Scientist: A tyrosine on a target helix, with a lysine and an arginine nearby, marks this site on a bacterial HTH TetR-type domain-containing protein. The starting design is a helical minibinder of 92 residues.

Target: MRLFRGNYDTVGSVMKADPSGLDKAPGAGRPRDPRIDSAILSATAELLVQTGYSNISLAAVAERAGTTKSALYRRWSSKAELVHEAAFPTAPTALEAPAGDIAADMRMMIEATRDVFTTPVVRAALPGLVADMTADPALNARVMSRFADLFTAVRVRLREAVDRGEAHRDVDPDRLIELIGGATMLRMLLRPEEELDDAWVEQTTAIVVHGVRR

Starting binder: SSSSSSREEIDDLFDEMFELKEEYLKAVFAGGKDAKEHFKKVSKLRDAFYAKLDELEDDDDDDDNEDLKEFLREGIEQLEELMEKVKKLNKQ

Computed backbone of the complex, before any changes:
């Protein structure tokens, strides 16, 4: 089983605050009750699977969560922000301990990416989220910041592989992340009926390893 | 009570704000064709937020409504940001 480890001990992240907190409601219930937040996010995820991104009703979310629309509006400034948080409830931050082998590390990253993108919630939300991130730079920045620790981990692993003589020093980790994420998303968007099975993972890993390996 | 009725009205204002934010995202992909009409809708909603804020400021001059007033001010800021986004879309 390949799951993101939800360890956020590194919260002292350099991100001074990504701004959903820039203009918070004063003294309302928003900052004090994570159980309401969790209920809203769970209801959103369930309704995304049932109705899709375009058709989700914020009134239905509030009702299913057992709360008010006002509680929702105090916490999220848009449907897109709510849906993004519901689709990616745990920010991926760290990979498993390195295998000491770049091929195994690349396979692990590709498998983890596949596993995140093939959840029912992400399948339901992905086309709308991509469109919204294109249209909304602030949303795009917020989404990308949730993956900053994972990106740093990829860069460290690639550096270590270069130091071991396994990888070309010229490989850019940003391009690597784009290739793995882009291939996964493109397959999801263009062929949603097909499984991202282990054969796809093996072929994608082989291509990536061939490109990075010395 | 007036506070309870005001809360319902404020919820309706925020419902409309969220709908206009969704319309903005759709307008980006439609090439901005209806951007002028969208700007008018957002401006009218901002005026409605101001009208409700003024109503609460005139009502009794007490602190019972301060949370609602601040909520409305935050909504006005969001609407002004949306108006700038729609204006840029119209200029494409």
């Amino acid at each position: 089983m390949r799951l993101f480890r939800g360890n956020y001990d590194t919260v002292g992240s350099v991100m001074k605050a990504d701004p959903s907190g820039l203009d918070k409601a004063p003294g309302a219930g928003r900052p004090r009750d994570p159980r309401i937040d969790s209920a809203i996010l769970s209801a959103t995820a369930e309704l995304l699977v049932q109705t899709g991104y375009s058709n989700i009703s914020l009134a239905a979310v509030a009702e299913r969560a057992g709360t008010t629309k006002s509680a929702l509006y105090r916490r999220w400034s848009s449907k897109a922000e709510l849906v993004h948080e519901a689709a990616f409830p745990t920010a991926p931050t760290a990979l498993e301990a390195p295998a000491g082998d770049i091929a195994a590390d690349m396979r692990m990253m590709i498998e983890a990416t596949r596993d995140v993108f093939t959840t029912p919630v992400v399948r339901a939300a992905l086309p709308g989220l991509v469109a919204d991130m294109t249209a909304d730079p602030a949303l795009n920045a917020r989404v990308m910041s949730r993956f900053a620790d994972l990106f740093t981990a990829v860069r460290v692993r690639l550096r270590e592989a270069v130091d071991r003589g396994e990888a070309h020093r010229d490989v850019d980790p940003d391009r690597l992340i784009e290739l793995i994420g882009g291939a996964t998303m493109l397959r999801m968007l263009l062929r949603p009926e097909e499984e991202l099975d282990d054969a796809w993972v093996e072929q994608t890993t082989a291509i990536v390893v061939h490109g990075v390996r010395r | 009570s007036s506070s309870s009725s005001s809360r319902e009205e404020i919820d309706d204002l925020f419902d409309e704000m969220f709908e206009l934010k969704e319309e903005y995202l759709k307008a980006v992909f439609a090439g901005g064709k209806d951007a002028k009409e969208h700007f008018k809708k957002v401006s009218k909603l901002r005026d409605a937020f101001y009208a409700k804020l003024d109503e609460l400021e005139d009502d009794d001059d007490d602190d019972d409504n301060e949370d609602l007033k601040e909520f409305l001010r935050e909504g006005i800021e969001q609407l002004e940001e949306l108006m700038e986004k729609v204006k840029k879309l119209n200029k494409q």

Colleague: That tyrosine is the target's Y73, met by the binder's F14, D15, F18 and F71. Every structure and outcome here is computed, with no binding measurements behind it. Each variant is compared with the parent, the best design up to that point.

Scientist: Binder E74, on helix 3, only grazes target A25 and P26. What would you expect from E74L?

Colleague: Stronger binding, probably, so this becomes the parent. The binder settles differently, but L74 has no lasting contact with the target, so the contacts don't explain the gain.

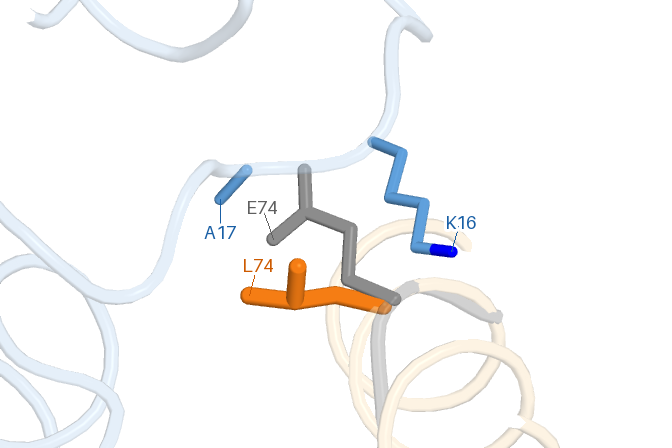
E74L near target K16 and A17, with the old binder laid onto the new pose, the old side chain gray, the new orange and target residues blue. Only one of the repeated predictions is pictured each time, with dashes for its possible hydrogen bonds; the text counts only contacts that most of the models share.

Scientist: On helix 1, F14 rests against target Y73 and K21 hydrogen-bonds to the backbone of target S77. E66, on helix 3, has no steady partner. Is a variant with F14W, K21M and E66D better or worse?

Colleague: Far worse in the prediction, so the parent stays. No reliable binding arrangement emerges. Tryptophan may crowd Y73, and methionine's side chain cannot donate that hydrogen bond, but the effects can't be separated.

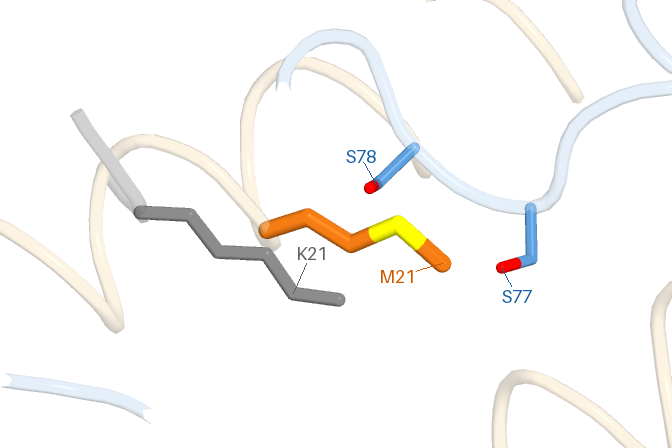
K21M with target S77 and S78.

Scientist: L25 lies against target D132 and A135, while E77 makes no regular contact. With L25H and E77A, should the binder improve?

Colleague: Yes, improvement is expected, and both carry forward. The binder repositions, and H25 stays by A135 while hydrogen-bonding to target D132 and D136. A polar ring plausibly suits these carboxylates better than leucine does, though A77, still out of contact, may contribute.

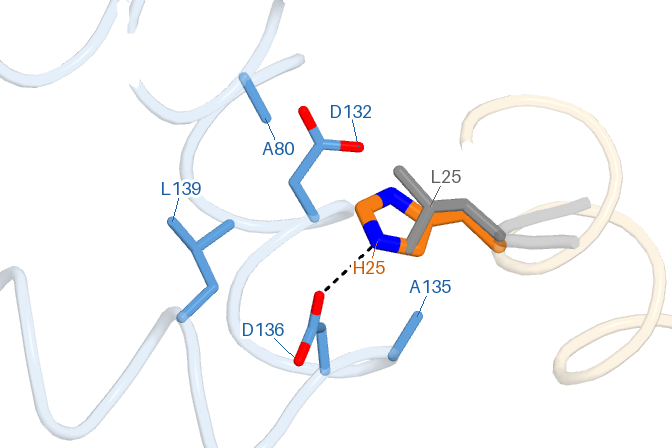
L25H with target D132, A135 and D136.

Scientist: F18 touches target L58, Y73, S77 and S78, whereas R7 and H38 have no settled contacts. How would binding shift with R7D, F18W and H38L?

Colleague: It would probably strengthen, and this is the new parent. W18 keeps those neighbours, reaches target W76 and K79, and hydrogen-bonds to the S77 backbone. Its larger ring and NH donor seem to suit this spot. D7 and L38 remain unengaged, but their share is unknown.

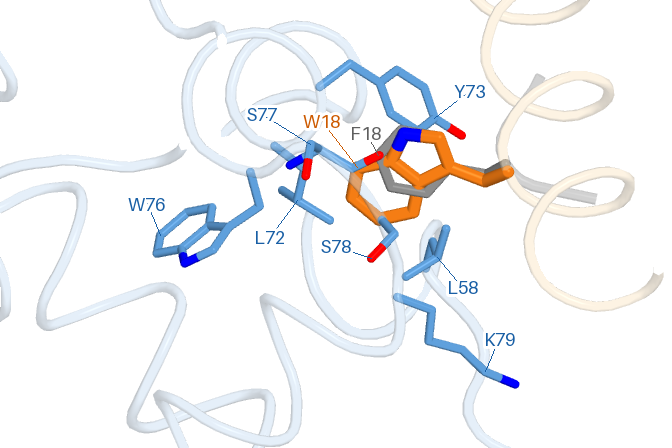
F18W among target L58, Y73, W76, S77, S78 and K79.

Scientist: D11 sits against target K69, F14 against Y73, and L74 just brushes G27, Y73 and R74. What do you expect from D11V, F14M and L74K?

Colleague: Weaker binding, likely, so none is kept. In an altered pose, V11 touches target K69 and S70, M14 still meets Y73, and K74 has no stable contact. Losing the aromatic ring could matter, as could making the binder more positive near these basic residues.

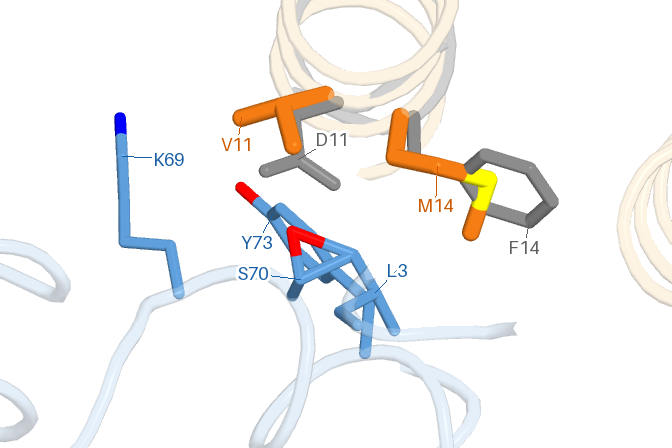
D11V and F14M near target K69, S70 and Y73, with the old binder laid onto the new pose.

Scientist: M17 has no steady partner, K21 bonds to the target's S77 backbone, and F29 covers its A131, T134 and A135. Is M17L with K21Q and F29R better or worse?

Colleague: Better; predicted binding improves, and we keep all three. Q21 retains the backbone bond and adds target S78, R29 touches A131 and forms a salt bridge with D132, and L17 stays uninvolved. As the binder moves, its Y24 and K85 reach target D136 and its E81 pairs with target R142. Better charge matching may be the reason, though no mutation is isolated.

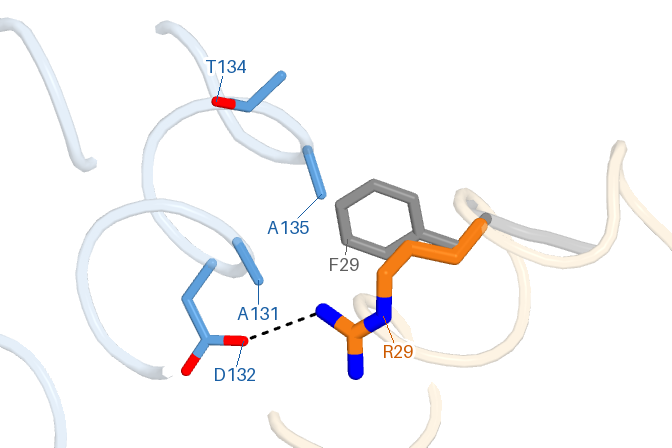
F29R with target A131, D132, T134 and A135.

Scientist: D67 forms a salt bridge with target R74. Should D67N improve things?

Colleague: No, expect no meaningful change, and the parent stays. The pose adjusts and N67 hydrogen-bonds to R74, which suggests a neutral polar partner is enough.

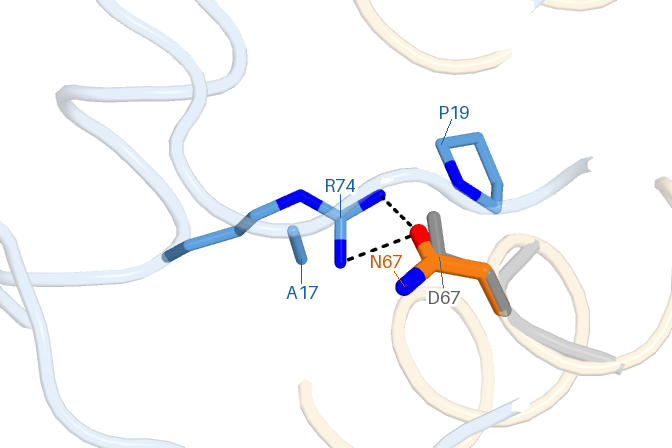
D67N near target A17, P19 and R74, with the old binder laid onto the new pose.

Scientist: D11 now touches target K69 and S70, beside F14 on Y73. How would binding respond to D11F and F14Y?

Colleague: It would likely weaken sharply, so both are dropped. The binder is displaced, with F11 touching only S70 and Y14 still on Y73. The bulk at 11 or the added hydroxyl at 14 may be hard to accommodate.

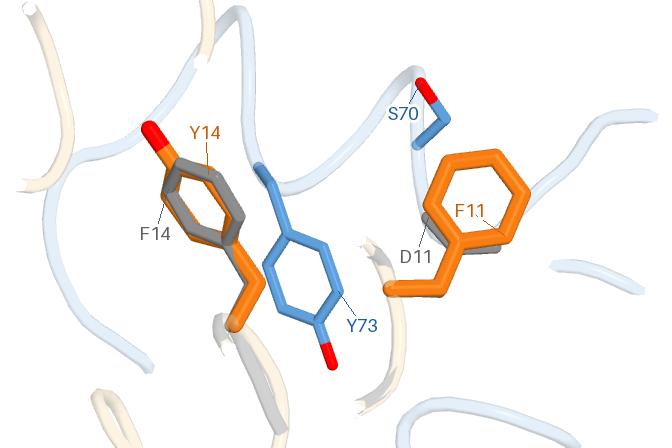
D11F and F14Y with target S70 and Y73, the old binder laid onto the new pose.

Scientist: F14 contacts target Y73, and L74 now leans on target R74. What would you expect from F14V and L74A?

Colleague: Much weaker binding, probably, so the parent holds. V14 still reaches Y73, but A74 loses its contact, the binder reorients, and its D15 no longer hydrogen-bonds to Y73. Smaller side chains may leave this patch poorly supported.

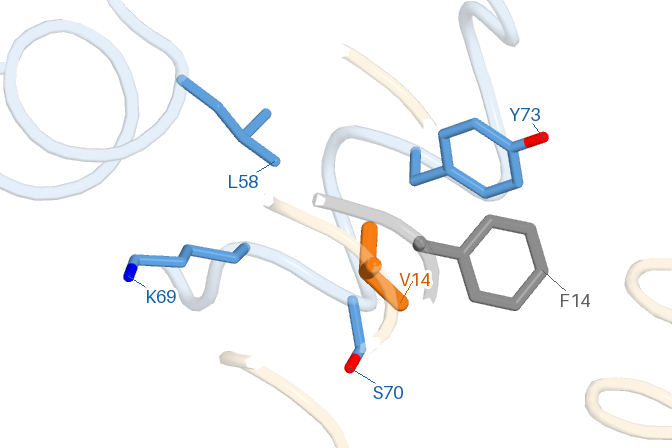
F14V with target L58, K69, S70 and Y73.

Scientist: W18 nestles among target L58, L72, Y73 and W76 through K79. It and Q21 bond to the S77 backbone, Q21 also touches S78, and E81 pairs with target R142. Better or worse with W18F, Q21K and E81D?

Colleague: Worse; modelled binding drops, and we keep the parent. In a changed pose, F18 gives up L72, W76, K79 and its hydrogen bond. K21 keeps the backbone bond but loses S78. D81, perhaps too short, no longer reaches R142. Any of these losses could contribute.

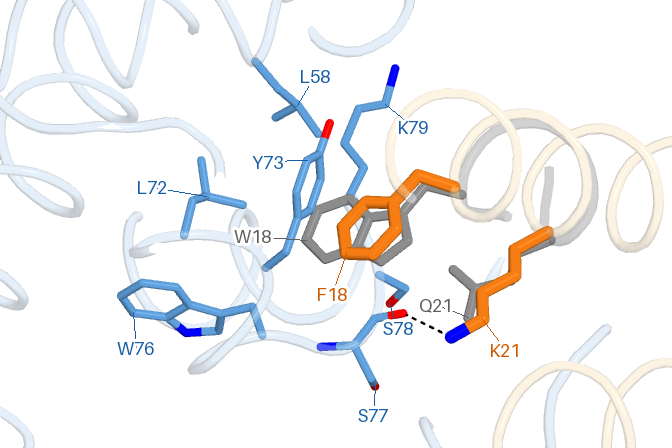
W18F and Q21K among target L58, L72, Y73, W76, S77, S78 and K79.

Scientist: F71, on helix 3, lies across target S70, Y73 and R74. Should F71I help?

Colleague: No, expect a decline, so F71 stays. I71 keeps Y73 and R74 but loses S70, and binder D15 loses its bond to Y73 as the complex rearranges. A flat ring probably covers this surface better than a branched chain.

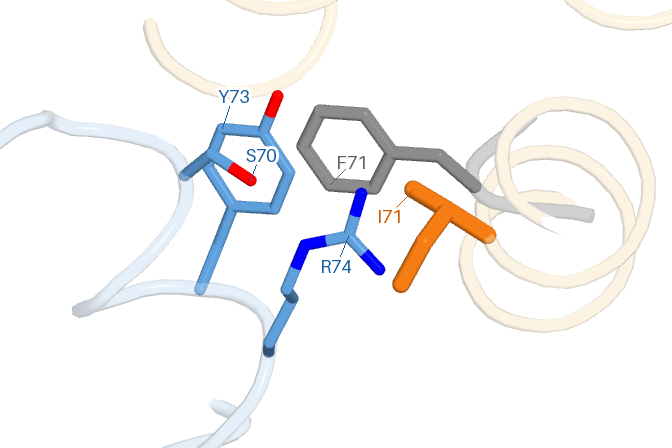
F71I with target S70, Y73 and R74.

Scientist: Back to D11, against target K69 and S70. How would binding shift with D11T alone?

Colleague: It would probably not shift, so the parent is retained. T11 touches target K69 and Y73, while binder D7 picks up target S70 and R74. The charge at 11 appears dispensable, at least with a small polar replacement.

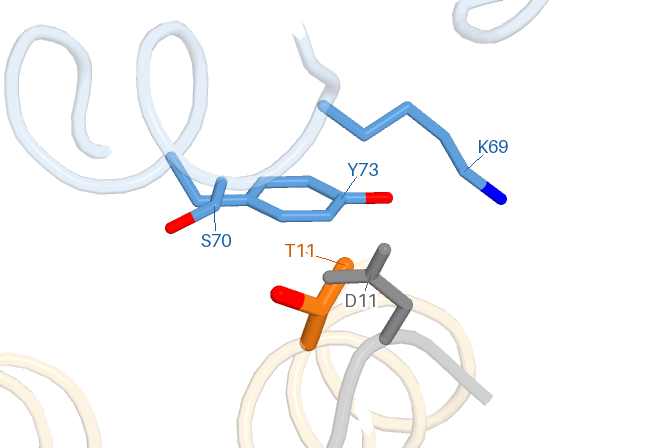
D11T with target K69, S70 and Y73.

Scientist: E22 makes a salt bridge with target K79, Y24 rests on target D136, and D67 pairs with target R74. What do you expect from E22M, Y24F and D67L?

Colleague: Far weaker binding, likely, and none carries forward. M22 touches target Y53 and K79, but F24 only skims A135, and L67 scarcely meets R30 and R74. Hydrophobic side chains probably make poor substitutes for polar partners of these charged residues.

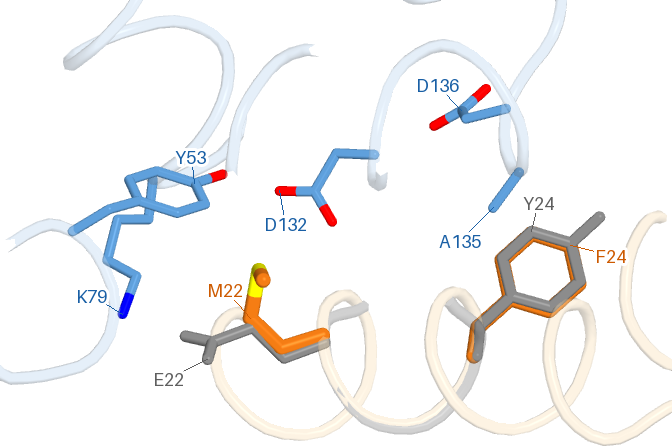
E22M and Y24F near target Y53, K79, D132, A135 and D136.

Scientist: Take F14, Y24 and D67, which meet target Y73, D136 and R74 respectively. Is F14L with Y24F and D67P better or worse?

Colleague: Far worse, as computed, so the parent stands. The binder finds no convincing placement, leaving no contacts to interpret. Proline may disturb helix 3, and the other mutations remove a ring and a hydroxyl from the interface.

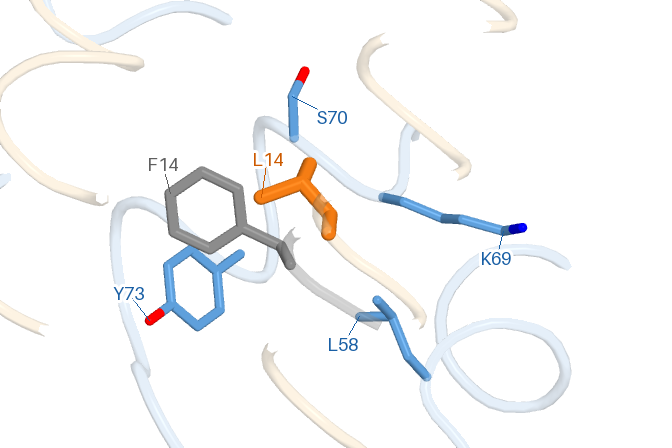
F14L with target L58, K69, S70 and Y73.

Scientist: With D11 on target K69 and S70, and F14 on Y73, should D11M and F14Q improve the binder?

Colleague: No, expect a steep decline; neither is kept. M11 touches only S70, and Q14 stays by Y73. The binder moves, and its D67 loses the salt bridge to target R74. Glutamine may be a poor stand-in for a nonpolar ring, though M11 could share the blame.

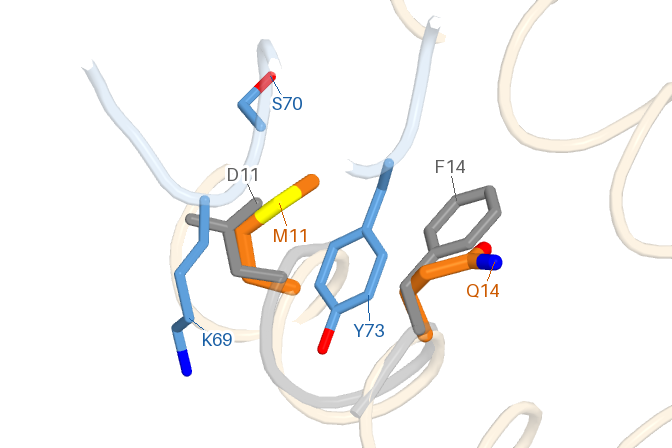
D11M and F14Q with target K69, S70 and Y73.

Scientist: Q78, on helix 3, sits against target S77. How would binding change with Q78T?

Colleague: It would likely weaken greatly, so Q78 remains. T78 has no persistent contact, and the repositioned binder loses its links from Q21 to target S78, Y24 to D136 and E81 to R142. Glutamine's reach may hold the pose, and threonine's branching also suits helices less well.

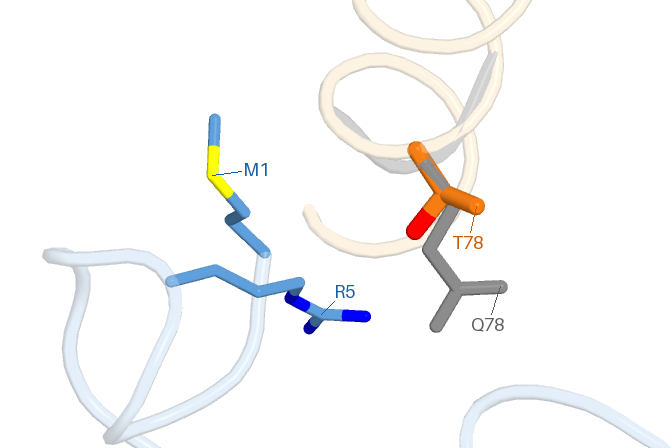
Q78T near target M1 and R5, with the old binder laid onto the new pose.

Scientist: D15 pairs with target K69 and hydrogen-bonds to Y73, V28 touches target A135, and E81 pairs with target R142. What would you expect from D15A, V28T and E81D?

Colleague: Much weaker binding, probably, so we stay with the parent. No trustworthy complex is predicted. Alanine cannot make either of D15's polar bonds, but a more polar 28 or a shorter 81 could also hurt.

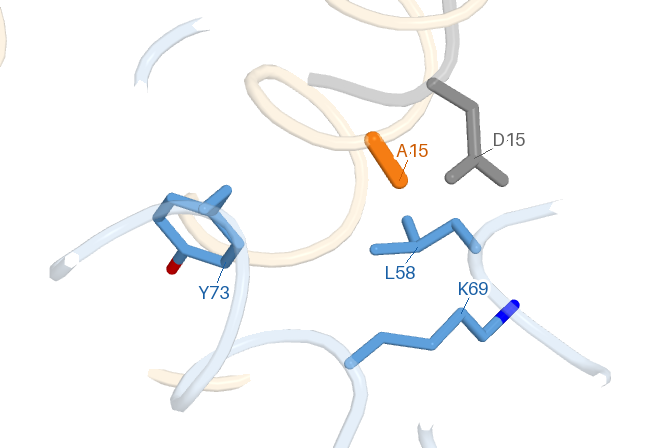
D15A with target L58, K69 and Y73.

Scientist: E22 pairs with target K79, F71 spans target S70, Y73 and R74, and L74 also meets that arginine. Better or worse with E22L, F71Y and L74F?

Colleague: Far worse by prediction, and the parent is unchanged. The binder's position is too uncertain to read contacts from. Losing the salt bridge or crowding R74 are both plausible causes.

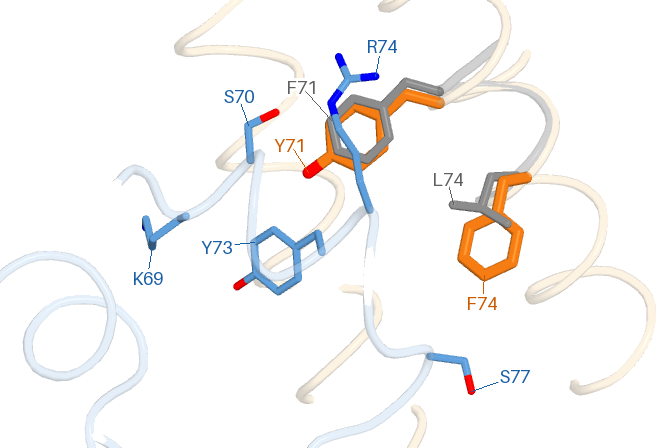
F71Y and L74F near target S70, Y73 and R74, with the variant laid onto the earlier design's pose.

Scientist: Which design comes out best overall?

Colleague: The one combining R7D, M17L, F18W, K21Q, L25H, F29R, H38L, E74L and E77A. It is predicted to bind far better than the start, with a confidently modelled interface.

Its sequence: SSSSSSDEEIDDLFDELWELQEEYHKAVRAGGKDAKELFKKVSKLRDAFYAKLDELEDDDDDDDNEDLKEFLRLGIAQLEELMEKVKKLNKQ

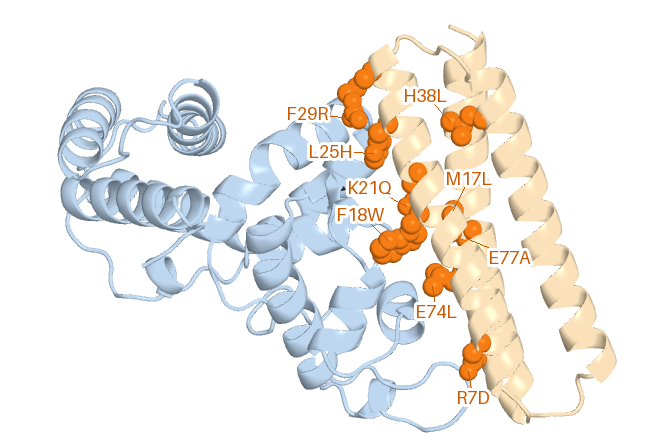
The final complex, with the target pale blue, the binder pale orange and side chains that differ from the start as orange spheres.

Scientist: So what does this target want from a binder?

Colleague: The predictions favor phenylalanines at binder 14 and 71 against target Y73, with leucine at 74 beside target R74. They favor tryptophan at 18, reaching from target L58 to the W76–S78 loop, and glutamines at 21 and 78 against that loop.

Around this core, they favor matching charges: binder D15, E22 and E81 opposite target K69, K79 and R142. The target's acidic D132 and D136 suit binder Y24, H25, R29 and K85, with V28 against target A135. Binder positions 11 and 67 tolerate small, neutral polar side chains.

Avoid shortening Q78, trading F71 for isoleucine, or replacing the polar partners of charged residues with hydrophobic ones. Be wary of changing F14 too, since every replacement is predicted to fare worse, though always alongside other mutations. Only F71 and Q78 are shown to matter by single mutations that lower predicted binding; most other preferences are inferred from combinations.